Minibinder design review: bacterial uroporphyrin-III C-methyltransferase

The target is a bacterial uroporphyrin-III C-methyltransferase, or possibly one domain of it: MFKVQRIYDFKPTEQECAVFVDRLYPRGVTKEKFSRCRWLKEVCPSRELRRFYHENPQQNYPEFVLRYRSELTNAAQRQALAELKRLEKRHSHITLLTAVKDVRHSHIPVLLQALADSE

The starting design is an 83-residue minibinder: SEEEEEKFLKWLVEQEKKYGVKFALLEDKDGNLILMMKLPDGKTVTYIAKKEKDSEEDFVRQLKELKKQAEKVLEKVKEAQNQ

Modelled complex:
């Protein structure tokens, strides 16, 4: 099962498996703190799709969702999703970390749905 | 608290194994807790427990609210599996 937390609230422990799922390095996070999590850029929306979304987030979000869902079916993205599923099998839960403020209107719900749909 | 959240997460994992539901727990920027539930029939149910106070007691209340909603969903899943 997956838990989503903002990286700014992340308190690393030895038992927690945490994966950062944004494309860009999180502003204001030290290398020491960031070293306590994995970084999986391959599950992130493409730079072009992120640019499209940010031009008008409210208007573009429905199309962003559809296009991101499609990107997640590509070979590299399927491999990254499978890696998250392998980690899920080896831990009680996986913490997905993001710097996004509005998590409900981001790539995160789409990623979670893709993880729930895969084996 | 961290202890209460861990109890809830462990309980969710147990329900995933028992009923085949998939859970995800999110926290938004306002401290609302969001539970996403994918049912065995492919439907997704989402419930939001709003943050009311900046306190540990309110966080525990949010977890209890999510657990109650998950239990309602699981009961419907259990009934469907018995038919």
């Amino acid at each position: 099962m997956f838990k989503v937390q903002r990286i700014y609230d992340f308190k690393p422990t030895e038992q927690e498996c945490a994966v950062f799922v944004d494309r860009l390095y999180p502003r204001g996070v030290t290398k020491e703190k960031f070293s306590r999590c994995r970084w999986l850029k391959e599950v992130c929306p493409s730079r072009e799709l992120r640019r499209f979304y940010h031009e008008n987030p409210q208007q573009n979000y429905p199309e962003f969702v559809l296009r991101y869902r499609s990107e997640l079916t590509n070979a590299a993205q399927r491999q990254a999703l499978a890696e998250l599923k392998r980690l899920e099998k080896r831990h009680s839960h996986i913490t997905l970390l993001t710097a996004v403020k509005d998590v409900r209107h981001s790539h995160i719900p789409v990623l979670l749905q893709a993880l729930a749909d895969s084996e | 608290s961290e202890e209460e959240e861990e109890k809830f997460l462990k309980w969710l994992v147990e329900q995933e194994k028992k009923y085949g539901v998939k859970f995800a727990l999110l926290e938004d920027k306002d401290g609302n807790l969001i539970l996403m539930m994918k049912l065995p029939d492919g439907k997704t149910v989402t419930y939001i427990a709003k943050k009311e106070k900046d306190s540990e007691e309110d966080f525990v209340r949010q977890l209890k609210e999510l657990k109650k909603q998950a239990e309602k969903v699981l009961e419907k899943v259990k009934e469907a599996q018995n038919q």

The site centres on the target's N-terminal strand and a neighbouring helix. The binder's first strand pairs with that strand through backbone hydrogen bonds from L25 to target F2 and V4, while binder A24, L26 and M36 gather around target L112 on the helix. The binder's first helix covers target M1 and H93. Around these contacts, binder E5, D28 and K38 form salt bridges with target K3, R104 and D117, respectively.

All structures and effects on binding described here are computed predictions, and none has been measured in a laboratory. Each step mutates the best design so far, called the reference, and is compared with it.

Step 1, L9F+K38R, performs about as well in silico as the starting design. In the binder's first helix, F9 keeps the leucine's contacts with target M1 and H93 and also reaches K3. On the second strand, R38 retains the salt bridge to target D117 but gives up the lysine's hydrogen bond to the target A116 backbone. Neither mutation is kept.

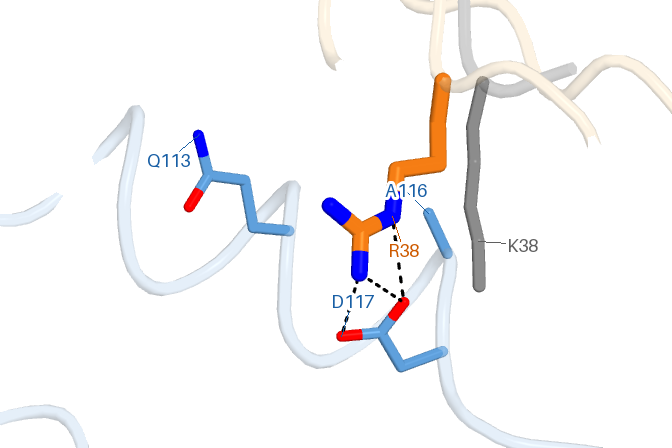
K38R is shown near target Q113, A116 and D117, with the old side chain gray, the new one orange and the target's residues blue. Each close-up shows one of several predicted models, with close polar atoms joined by dashes; a bond that most other predictions lack is treated as absent in the text.

Step 2 makes L9F alone, which is expected to hurt binding. The ring again adds target K3 to M1 and H93, but binder V13 loses touch with target M1. That loss also occurs in step 1, so it does not fully explain the decline. K38R may have offset a cost of the phenylalanine there.

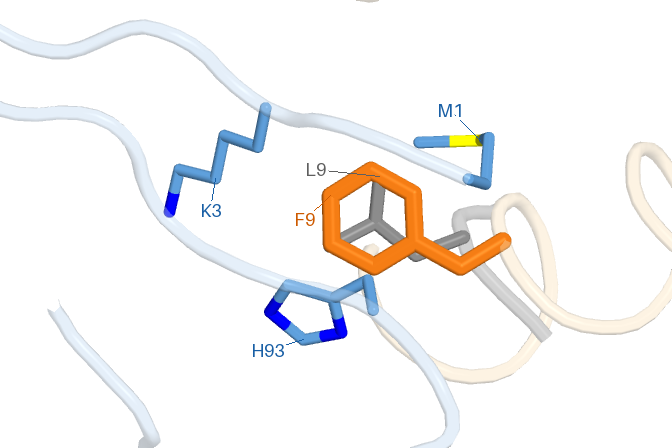
L9F is shown with target M1, K3 and H93.

Step 3, M36I on the binder's second strand, leaves predicted binding essentially unchanged. Methionine rests against target L112, whereas the shorter, branched isoleucine only grazes it, and the hydrogen bond from binder T44 to target Q113 disappears. Neither contact seems to bear much weight, and the reference stands.

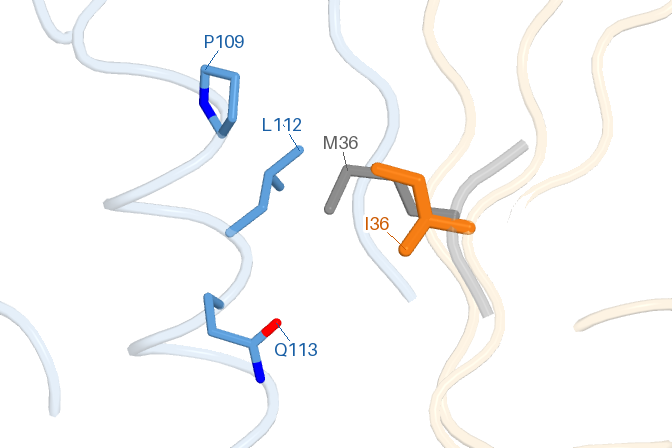
M36I appears beside target P109, L112 and Q113.

In step 4, M36Q also comes out level in silico. The polar glutamine trades methionine's packing against target L112 for glancing contact with P109, L112 and Q113, while binder D28 settles against target R104. Position 36 appears not to require a hydrophobic side chain, though methionine stays.

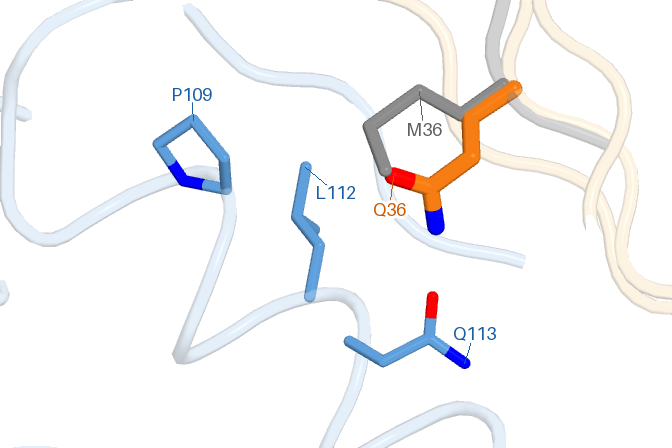
M36Q is drawn with target P109, L112 and Q113.

Step 5 introduces K38D, which underperforms in silico by a wide margin. Aspartate still touches target A116, but loses both the hydrogen bond to its backbone and the salt bridge to target D117. It also brings a negative charge toward that acidic residue, so repulsion is a likely part of the cost.

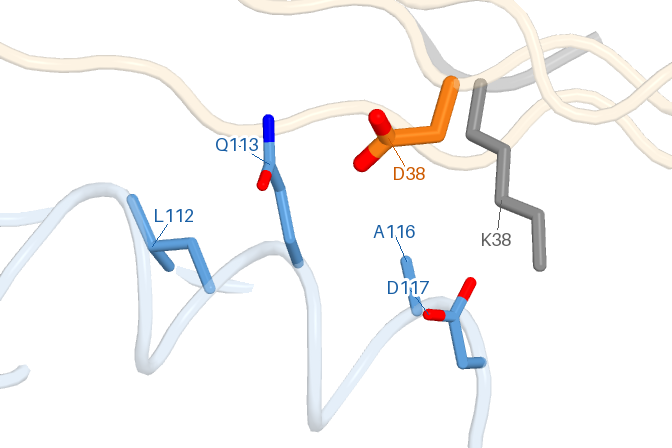
K38D is shown among target L112, Q113, A116 and D117.

Step 6, E5A in the binder's first helix, is expected neither to help nor to hurt. The salt bridge to target K3 goes, and alanine makes no lasting contact in its place. Surface ion pairs often contribute little because water competes for both charges, which may be the case here. The reference keeps E5.

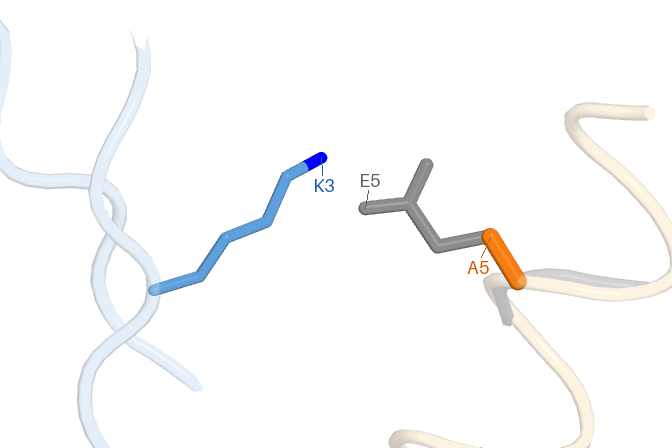
E5A is shown opposite target K3.

With A24E, step 7 falls far below the reference in silico. The alanine, on the binder's first strand, sits against target L112; with glutamate there, the binder cannot be placed reliably on the target. There are thus no new contacts to interpret, but a longer, charged side chain plausibly fits poorly in a close, nonpolar spot.

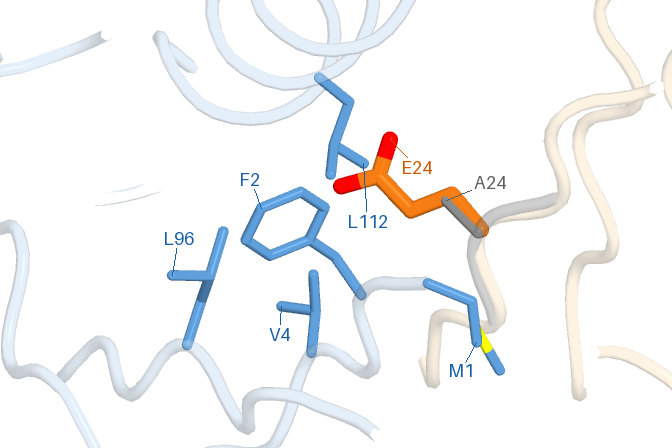
A24E is overlaid on the earlier design's pose, with target M1, F2, V4, L96 and L112.

Step 8 combines F23V+T44L and makes no appreciable difference to predicted binding. On the binder's first strand, F23 only brushes target M1 and F2, while valine lies against M1 and forms a backbone hydrogen bond with F2. On the third strand, leucine cannot make the threonine's hydrogen bond to target Q113, and binder M36 also slips off target L112. Gains and losses may cancel, or all may be small. The pair is set aside.

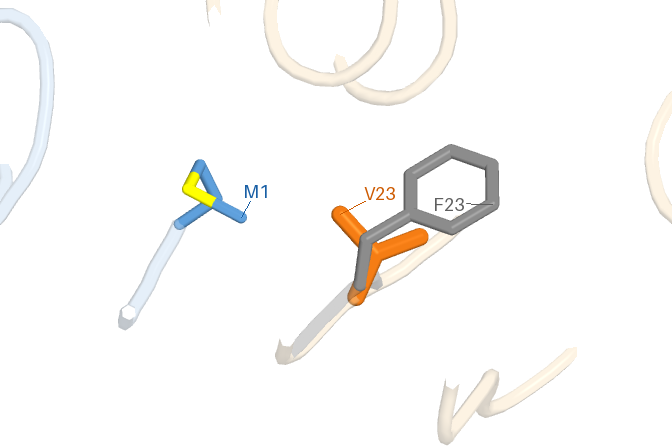
F23V is shown next to target M1.

Step 9, E16N, outperforms the reference in silico. The glutamate in the binder's first helix touches target M1 but also lies near the negatively charged target E88. Asparagine has no persistent target contact, so relief of repulsion is a reasonable inference. Other shifts may contribute: binder K22 gains hydrogen bonds to the backbone of target A116 and S118, and binder F23 meets target M1 as binder V13 leaves it. E16N is carried forward.

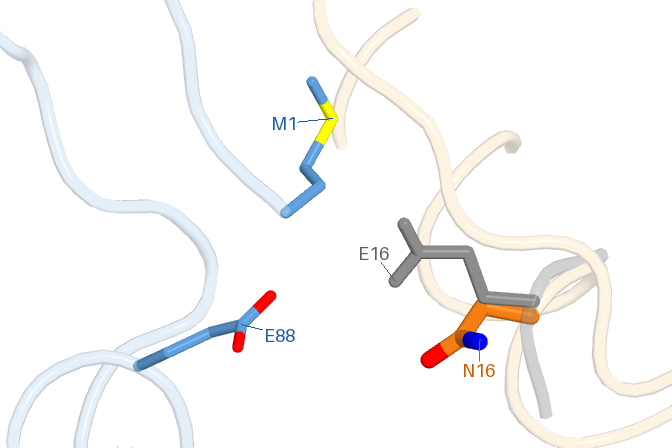
E16N appears with target M1 and E88.

Step 10, L9A+I34Y, is expected to hurt binding severely. Alanine scarcely reaches target M1 and H93, which the leucine covers. On the second strand, tyrosine preserves the isoleucine's contact with target R104 and adds a hydrogen bond to it. Meanwhile binder F23 loses its hold on target M1 and F2, and binder D28 no longer rests against target R104. Lost packing at position 9 is a plausible cause, but the bulky tyrosine cannot be ruled out.

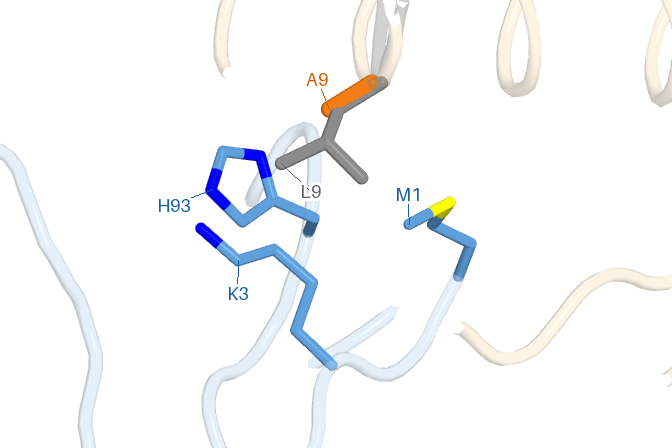
L9A is drawn beside target M1, K3 and H93.

In step 11, E6D matches the reference in silico. This glutamate in the binder's first helix only skims target S92 and H93, and the shorter aspartate makes no consistent contact. There seems to be little to lose here, and the mutation is not retained.

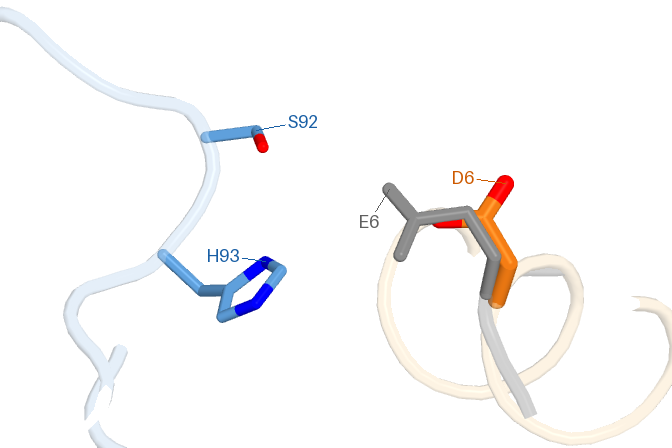
E6D is shown near target S92 and H93.

Step 12 makes K29G, which is expected to help binding. In the reference, this lysine in the loop after the binder's first strand leans on target D102; glycine instead forms a backbone hydrogen bond with target K101. Binder E27 also gains a backbone bond to target V4, although it now lies near the acidic target D9, and binder F23 loses its bond to target F2. Glycine's conformational freedom probably lets this end of the strand draw closer. The reference now carries E16N+K29G.

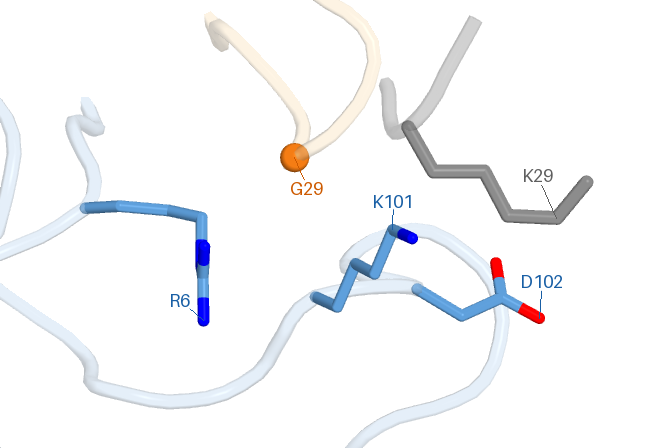
K29G is shown with target R6, K101 and D102.

Step 13, E5N+L25A, underperforms heavily in silico. In the reference, binder E5 pairs with target K3 and binder L25 bonds to the backbone of target F2 and V4, but the variant yields no trustworthy arrangement of the complex. Since E5A was tolerated, suspicion falls on L25A, though it is not tested alone. Alanine can make the same backbone bonds, so the leucine side chain may serve to hold the strand in position.

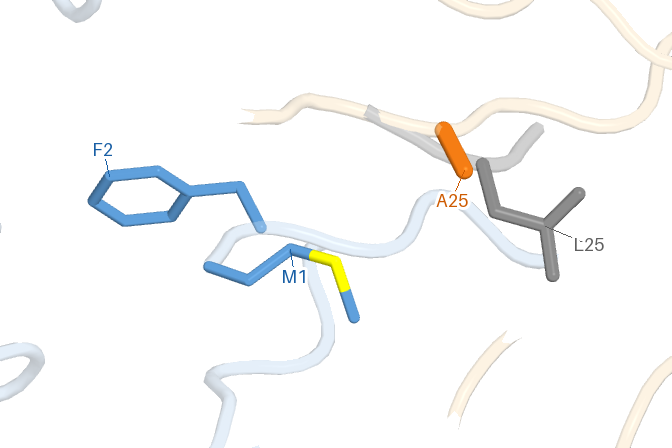
L25A appears alongside target M1 and F2.

Step 14, I48V on the binder's third strand, is neutral in silico. Valine lies against target R104 as isoleucine does, suggesting that the extra carbon is dispensable. A new salt bridge between binder K22 and target E119 brings no evident gain, and I48 stays.

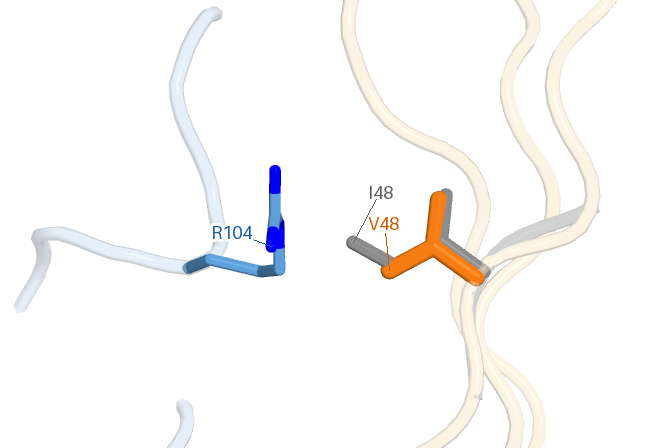
I48V is shown against target R104.

In step 15, L26Y underperforms the reference in silico. Tyrosine keeps this first-strand position in contact with target V4 and L112 and extends to V103, while binder D28 and M36 also gain packing. However, the backbone bond from binder E27 to target V4 is lost, as is the contact of binder V13 with target M1. The larger ring may disturb the strand pairing by more than its added contacts repay.

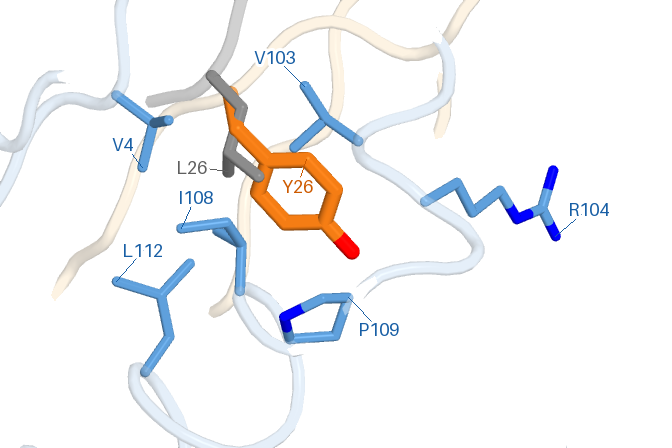
L26Y is drawn among target V4, V103, R104, I108, P109 and L112.

Step 16, L9T, leaves predicted binding about where it was. Threonine maintains the leucine's contacts with target M1 and H93, and both touches and hydrogen-bonds to target K3. A smaller, partly polar residue can apparently serve here if it still reaches this patch. The reference keeps leucine.

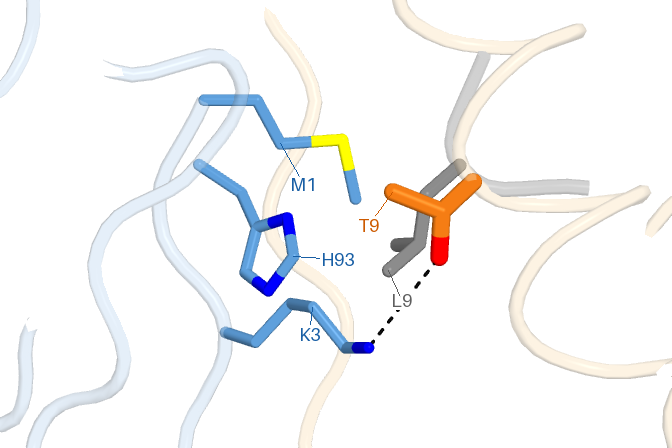
L9T is shown beside target M1, K3 and H93.

Step 17 joins E27I+K38R and outperforms the reference in silico. On the binder's first strand, isoleucine keeps the backbone bond to target V4, adds contact with target Q5 and removes a negative charge near target D9. Arginine meets target A116 and D117 just as lysine does. Binder E2 now lies near the similarly charged target E14. The contacts point toward E27I, whose branched side chain also suits a strand, but neither mutation is isolated. Both are carried forward.

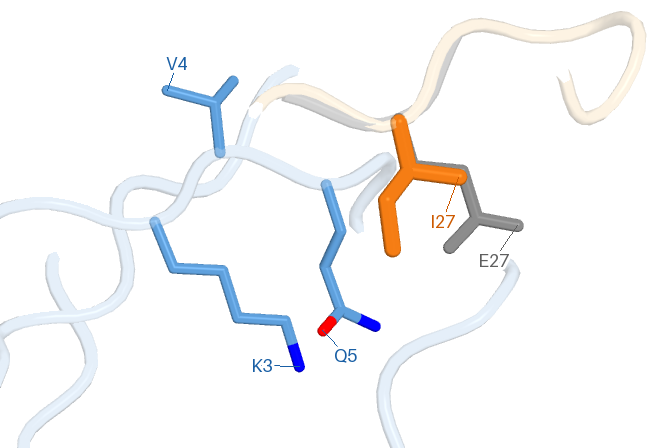
E27I appears along target K3, V4 and Q5.

Step 18, R38T, is expected to have little effect on binding. Threonine stays against target A116 but gives up the salt bridge to target D117. That bridge therefore looks dispensable in this design, which suggests that the large penalty for K38D owes more to adding a negative charge than to removing a positive one. R38 remains.

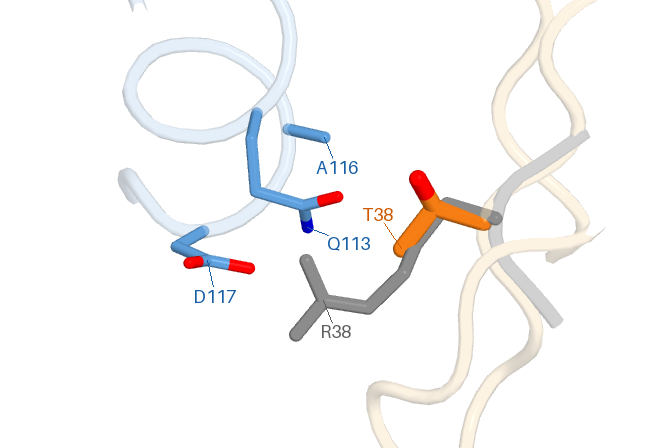
R38T is shown with target Q113, A116 and D117.

In step 19, E2L+I27K runs even with the reference in silico. Leucine, early in the binder's first helix, removes the charge near target E14 and finds no stable contact. Lysine keeps the backbone bond to target V4 but loses the isoleucine's contact with target Q5. Unless the two effects cancel, avoiding an acid at position 27 may matter more than touching Q5. Neither mutation is adopted.

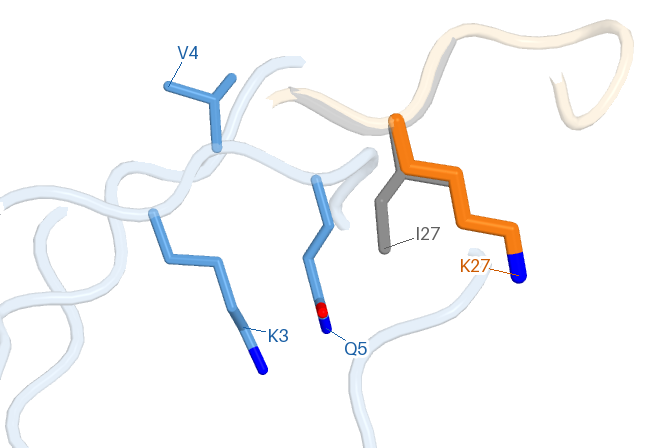
I27K is drawn next to target K3, V4 and Q5.

The best design overall is the one from step 17, which carries E16N+E27I+K29G+K38R and far outperforms the starting design in silico: SEEEEEKFLKWLVEQNKKYGVKFALLIDGDGNLILMMRLPDGKTVTYIAKKEKDSEEDFVRQLKELKKQAEKVLEKVKEAQNQ

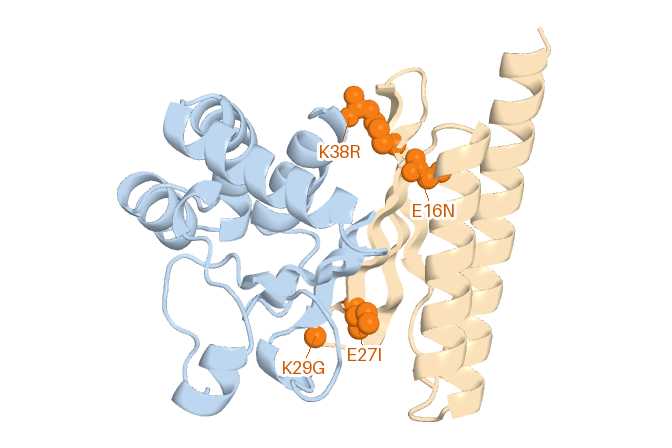
The whole final complex is shown with the target pale blue, the binder pale orange and the side chains that differ from the start as orange spheres.

The predictions favor a binder that pairs closely with the target's N-terminal strand. In the confidently modelled final interface, binder L25 and I27 bond to the backbone of that strand, and G29 adds a backbone bond to target K101. Binder A24 and L26 cover target L112, with L26 also meeting target V4. The preferred pattern is a small nonpolar residue at 24, leucine at 26, probably leucine at 25, and glycine at 29. Glutamate at 24 and tyrosine at 26 are expected to hurt, as is alanine at 25 on the evidence of a paired mutation.

Over target M1 and H93, the predictions favor a medium-sized side chain at binder position 9, either leucine or threonine. Phenylalanine alone underperforms, and alanine is suspect. Binder positions 5, 6, 36 and 48 accept the substitutions tried there singly, so their exact side chains seem to matter less.

Around the rim, the predictions favor keeping acidic side chains away from the target's own acids: binder position 16 near target E88, 38 near target D117 and, less certainly, 27 near target D9. Asparagine suits 16, isoleucine or possibly lysine suits 27, and lysine, arginine or threonine serves at 38. The pattern has limits, since removing binder E2 near target E14 shows no gain in the one pair tested. Overall, predicted binding depends less on individual salt bridges or added bulk than on intact strand pairing, a close nonpolar fit at target L112 and avoiding repulsion at these acidic sites.